# Reshaping a nanobody's interface with FabG

The target is the 3-oxoacyl-(acyl-carrier-protein) reductase FabG from Thermodesulfobacteriota: MQFAGKAAIVTGGAKGLGKSFAAALAGRGCAVLIADVDGSELAKTRQEIVAAGGTCMCGKVDVTRSADTAAMVEQVLAAYGRLDILINNAGGSMGVPKVPVDEILEEDWDRVVNLNLKGTFLCTKAAVPVMKKQKSGKIVNLSSITARIGGELTPVQYVCSKGAISTLTRHVAQELGPFGINVNAIAPGITLTQRLEGMWTQRKTEEERNTYLARIPLGRLGTVDEITKAVVFLCSSDADYITGITLDVNGGMFSV

The starting binder is a 122-residue nanobody: QVQLQESGGGLVQAGGSLRLSCAASGRTAIFAVMGWFRQAPGKEREFVAAVIWSGGSTYNADSVKGRFTISRDNAKNTVSLQMNSLKPEDTAVYYCAAIANLDDNGNEFHYWGQGTQVTVSS

Modelled complex:
């Protein structure tokens, strides 16, 4: 198994991309802790991973609270004895819609920036001492295509936080390289989730679909599995010489 | 804060029609997706229809294709569901829902209305 003997934390692991990351690592022999605020979704996802033969435990964690992120790492060490992989997936716009910049509520700014940027920082801060002692570790952060090109309906604070995560990734990678720790980010484009897949199967006309997809050179949206494969690669020994990058996974919609 | 409020539910005979409406109120906000879900007694909530703000593309579940039409009025920030040729199996609580943006890696319906009952008698 590719990740046999390895231990991972996946934040935001109860559903969506984080669930897919956790399932993929566990299916490859990794002992995984899924961290999230949603206790009932955590239990469901853990049960699914264990039923598939994986090793998984839950942590009810608010990544914006340093006590929670510290306890999360202690829990992994107590159960698994090591921490090899941290996926900082907790994040999102928290349902905050895009509004004119002069109408952004300060509380909506704070909670989005704290969830994405501070949450990534606090989990990293908690994990790094363990990885330093091991002289090994893989940290994968979630940026976004919107950090590169914006988005028509994307809140400014989300864009800013994802851009800052790319910068954090580069800077922390430089510090941690001497300790054998890789730090990278993924910048996904629009990805088909299970709910979005249902909507796409009911498209009215091929012309409408082709016009919408014309901005993507590969001519389609990415899938959760395709993003997951990129994250798994960055977690693997195949990525040992890759650190400090933001990997764009978007079908060619944006490239440097 | 933004709130979703459904209207237009009720009792109708099989073969009849109903029009559901959903208004978004509160702050000036534009949702990337607005749509409808339904939940029959003892069943899981299921997707019915959605419309994407950009370009106005619409989507329907197979079970309602050709019978239900979703439309959106961006100026009024409302979405409507025209339900024709109603069947007893369409009986459910219908929920308006919205996704704020599609660039969020979660792509979640964060906004939900209270629901409106549709009952189709045979």

The site consists largely of target loops, including Gly92 to Val99 and the stretch around Leu196 and Met199, bordered by helical residues such as Thr146 and Tyr158. The nanobody's CDR3 lies along these loops, flanked by CDR1 and CDR2. Numbering is sequential along each chain, not by an antibody scheme.

None of these nanobodies has been made or assayed, so every structure and binding effect is a prediction. Each step is compared with the template, the best design so far.

## 1. N105R

With N105R in CDR3, predicted affinity is essentially unchanged. The binder's Asn105 rests against target Leu17, whereas the longer arginine hydrogen-bonds to target Asn89 and the Gly91 backbone. Binder Asp104 gains a bond to target Tyr158, but it loses one to Ser93, and binder Asp103 loses its own to Tyr158. Gains and losses may cancel, and the template stays.

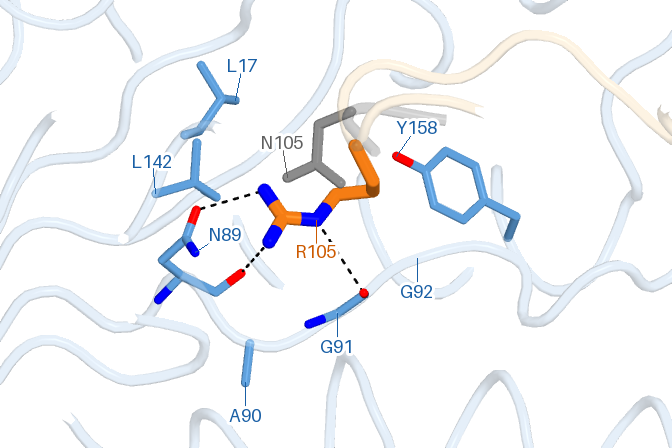
N105R near target Leu17, Asn89 and Gly91, with the old side chain gray, the new one orange and target residues blue. Each close-up shows one of several predicted models, with close polar atoms joined by dashes; the discussion ignores those that don't recur across predictions.

## 2. I30V, A50L and A100M

Together, I30V, A50L and A100M give a poorer predicted binder. In the template, Ile30 touches target Leu153, Ala50 meets Met199, and Ala100 lies against Gly95 and Pro97. The variant cannot be placed reliably on the target. Larger side chains may crowd the alanine positions, but no single change can be blamed, and none is kept.

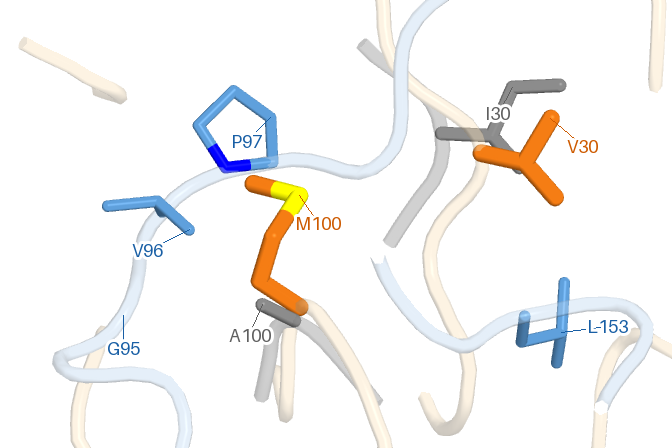
A100M and I30V beside target Gly95, Pro97 and Leu153.

## 3. N107S

N107S leaves predicted affinity about level. The binder's Asn107 leans on target Thr193 and Leu196, while serine only grazes Leu196, and binder Tyr59 picks up target Lys204. The asparagine's packing seems to matter little. The template is retained.

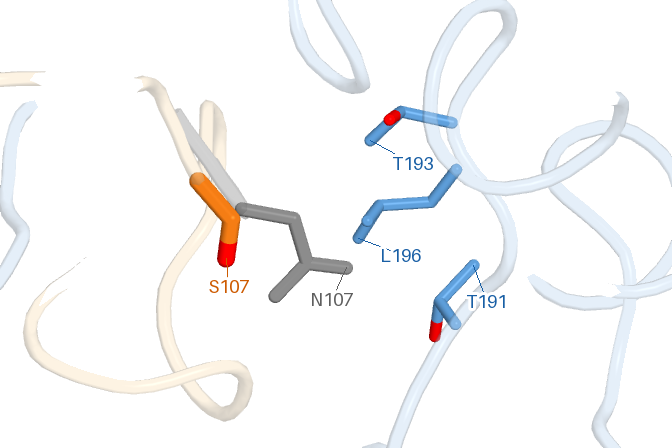
N107S next to target Thr193 and Leu196.

## 4. N101Y

After N101Y, predicted affinity decreases. The binder's Asn101 hydrogen-bonds to target Ser93 and touches Leu153. With tyrosine, no dependable binding arrangement emerges, perhaps because the ring is too bulky between these loops. Asparagine stays.

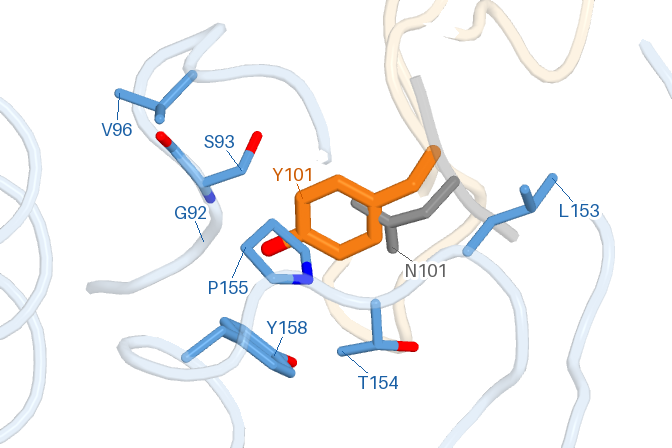
N101Y among target Ser93, Leu153 and Pro155.

## 5. D103Y

With D103Y, predicted affinity increases. The binder's Asp103 touches target Thr146 and hydrogen-bonds to Thr154. Tyrosine gives up that bond but nestles against Ile145, Thr146, Ile190 and Tyr212, keeping the backbone hydrogen bond to Tyr158. This largely nonpolar pocket probably suits an aromatic ring better than a small, charged group.

Binder Asn101 loses its bond to target Ser93, while in CDR1 Ile30 gains a backbone bond with target Lys98 and Phe31 meets Pro97. This design becomes the template.

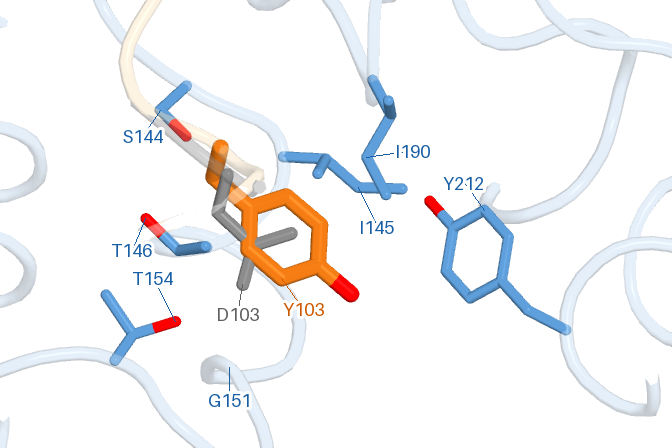
D103Y with target Ile145, Thr146, Ile190 and Tyr212.

## 6. T28S, S57G and Y103S

The combination of T28S, S57G and Y103S is a poorer predicted binder. At binder position 28, packing against target Pro100 fades to a light touch, and Gly57 loses serine's faint contact with target Asn210 and Thr211. Ser103 still holds target Tyr158 but leaves the nonpolar pocket. Losing the ring is a plausible cause, though this step does not isolate it. All three are discarded.

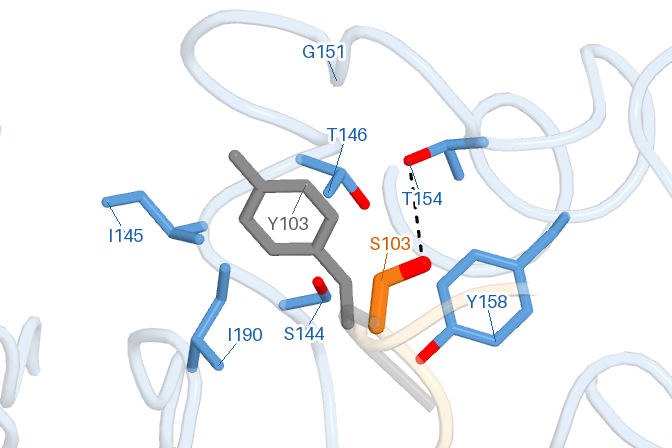
Y103S near target Ile145, Thr146, Tyr158 and Ile190.

## 7. D104S

Predicted affinity decreases with D104S. The binder's Asp104 lies against target Gly92 and hydrogen-bonds to both the backbone and side chain of Ser93. Serine keeps only the backbone bond. The branched carboxylate seems better able to anchor this loop, and Asp104 remains.

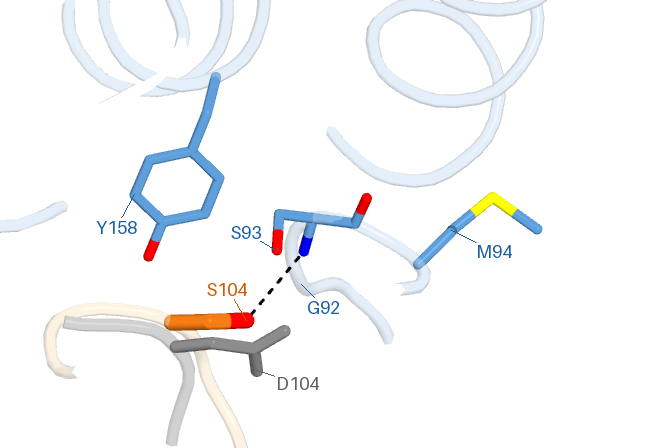
D104S beside target Gly92, Ser93 and Tyr158.

## 8. F31I

F31I in CDR1 makes a much poorer predicted binder. The binder's Phe31 sits against target Pro97, and with isoleucine the complex cannot be modelled confidently. Flat aromatic rings stack well on proline, which a branched side chain may fail to imitate, although that contact alone hardly explains so large a drop. Phenylalanine is kept.

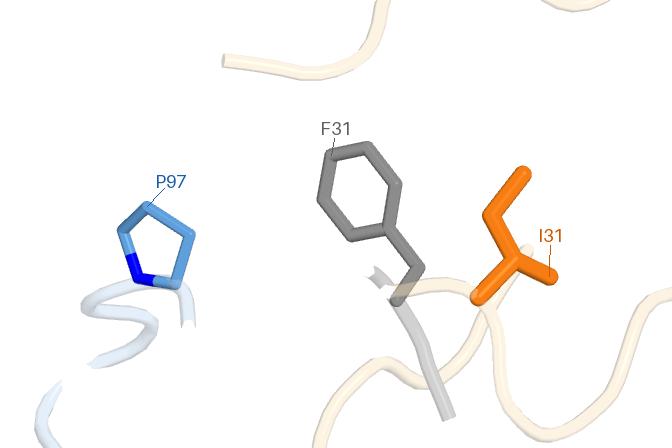
F31I next to target Pro97.

## 9. I30R, S57I and N107D

Introducing I30R, S57I and N107D yields a better predicted binder. The binder's Arg30 preserves the backbone bond with target Lys98 and adds packing on Leu153. Ile57 settles against target Asn210, which serine only brushed. Asp107 leaves target Thr193 and Leu196 for light contact with Ser93 and Gly95.

Nearby, binder Asn105 gains hydrogen bonds to the backbone of target Gly189 and Thr191, and Asp104 meets Tyr158, suggesting a better-seated CDR3. The credit cannot be divided, and all three changes enter the template.

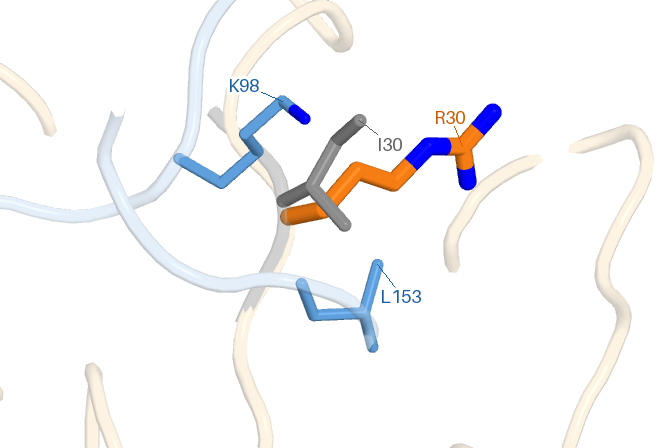
I30R beside target Lys98 and Leu153.

## 10. Y103V

Y103V decreases predicted affinity. The template's Tyr103 contacts target Ile145, Thr146 and Ile190 and hydrogen-bonds to Tyr158 and Tyr212. Valine merely rests on Tyr158, and the binder shifts. A new salt bridge from binder Arg30 to target Glu152 does not compensate. Being nonpolar is apparently not enough without the ring's reach, so tyrosine stays.

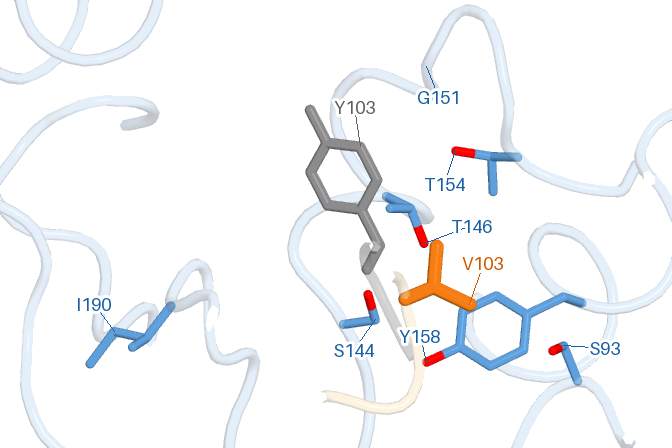
Y103V near target Thr146, Tyr158 and Ile190.

## 11. D107T

D107T produces a poorer predicted binder. The binder's Asp107 skims target Ser93 and Gly95, and threonine skims Thr193 and Leu196 instead. These faint contacts explain little. However, binder Asn105 trades its bonds to target Gly189 and Thr191 for one to Asn89, and Asp104 leaves Tyr158. Aspartate may act indirectly by shaping CDR3, and it is retained.

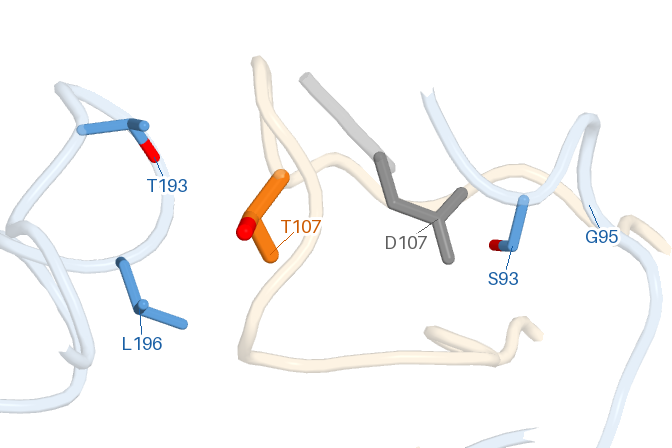
D107T among target Ser93, Gly95, Thr193 and Leu196.

## 12. Y103D

On reverting with Y103D, predicted affinity decreases sharply. The binder's Asp103 regains its hydrogen bond to target Thr154, but the ring's contacts with Ile145, Ile190 and Tyr212 disappear. Binder Leu102 also loses Ile190. A restored salt bridge between binder Glu108 and target Lys15 cannot make up the difference, which again points to the value of filling the pocket. The template is unchanged.

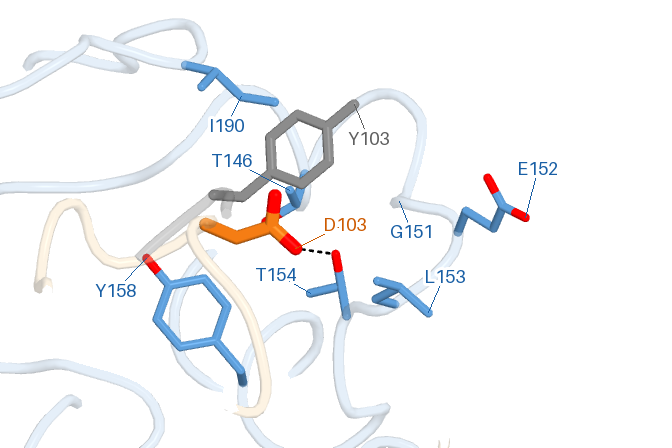
Y103D with target Thr146, Thr154, Tyr158 and Ile190.

## 13. I99E

I99E gives a better predicted binder. The template's Ile99 has no lasting contact with the target, whereas glutamate lies against target Arg195 and forms a salt bridge with it. Pairing opposite charges probably helps hold this target loop against CDR3.

Binder Arg27 also bridges to target Asp108, and Phe47 meets Gly198, while CDR1 gives up contacts with target Pro97, Lys98 and Glu103. The change is carried into the template.

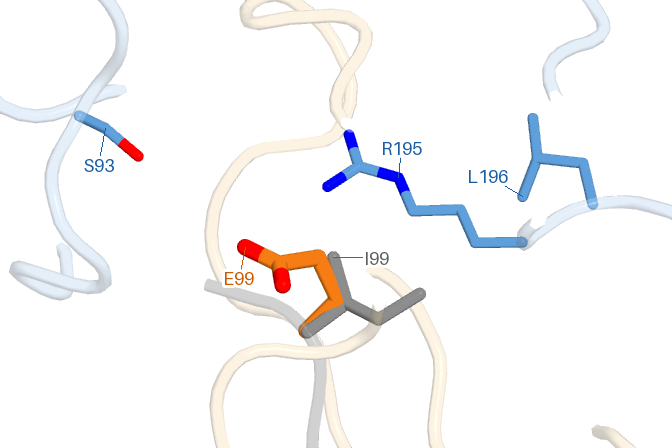
I99E near target Arg195 and Leu196.

## 14. N105D, G106P and H110G

With N105D, G106P and H110G, predicted affinity decreases steeply. The template's Asn105 hydrogen-bonds to target Gly189 and Thr191, the Gly106 backbone to Thr193 and Arg195, and His110 to Gly95. The variant has no trustworthy placement. Aspartate lacks asparagine's side-chain hydrogen-bond donor, proline stiffens the backbone and removes its NH, and glycine drops the histidine ring. Any of these could be responsible, and none is adopted.

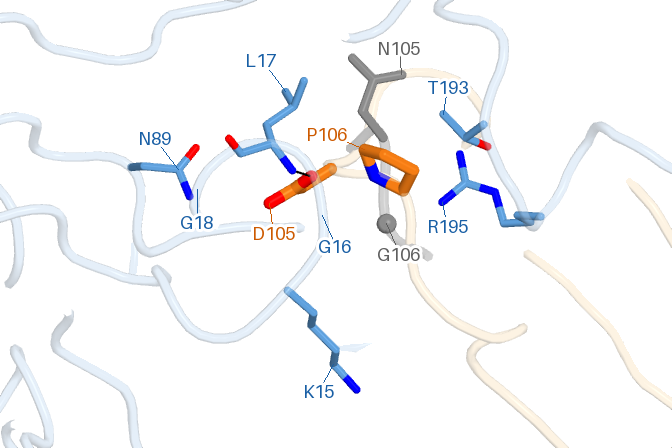
N105D and G106P near target Leu17, Asn89, Thr193 and Arg195.

## What the target wants

The best design comes from step 13 and carries I30R, S57I, I99E, D103Y and N107D. It is a far better predicted binder than the start, though its modelled interface is only moderately confident.

Its sequence is: QVQLQESGGGLVQAGGSLRLSCAASGRTARFAVMGWFRQAPGKEREFVAAVIWSGGITYNADSVKGRFTISRDNAKNTVSLQMNSLKPEDTAVYYCAAEANLYDNGDEFHYWGQGTQVTVSS

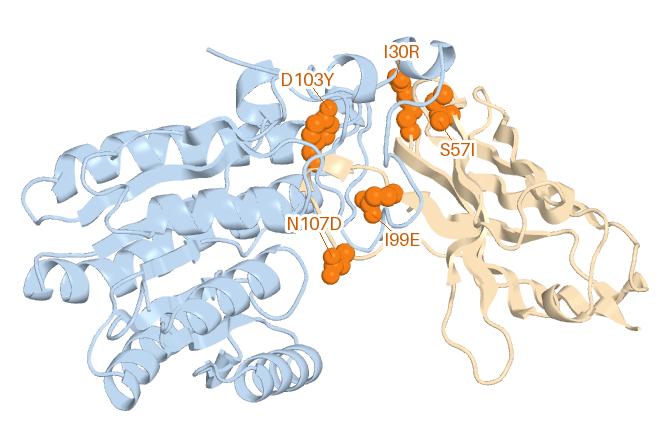
The final complex, with FabG pale blue, the nanobody pale orange and side chains that differ from the start as orange spheres.

The predictions favor an interface carried by CDR3. The clearest preference is tyrosine at binder position 103, filling the pocket of target Ile145, Thr146, Ile190 and Tyr212. Acidic side chains suit position 99, opposite target Arg195, and position 104, which grips Ser93 and also pairs with Arg195 in the final model. Aspartate is preferred to threonine at 107.

The models also favor keeping binder Phe31, and the hydrogen bonds made by Asn105, Gly106 and His110, although those three were disrupted only jointly in the mature loop. Binder Arg30 and Ile57 add peripheral packing of uncertain individual worth. The predictions argue against small side chains at 103, serine at 104, isoleucine at 31 and a bulky ring at 101.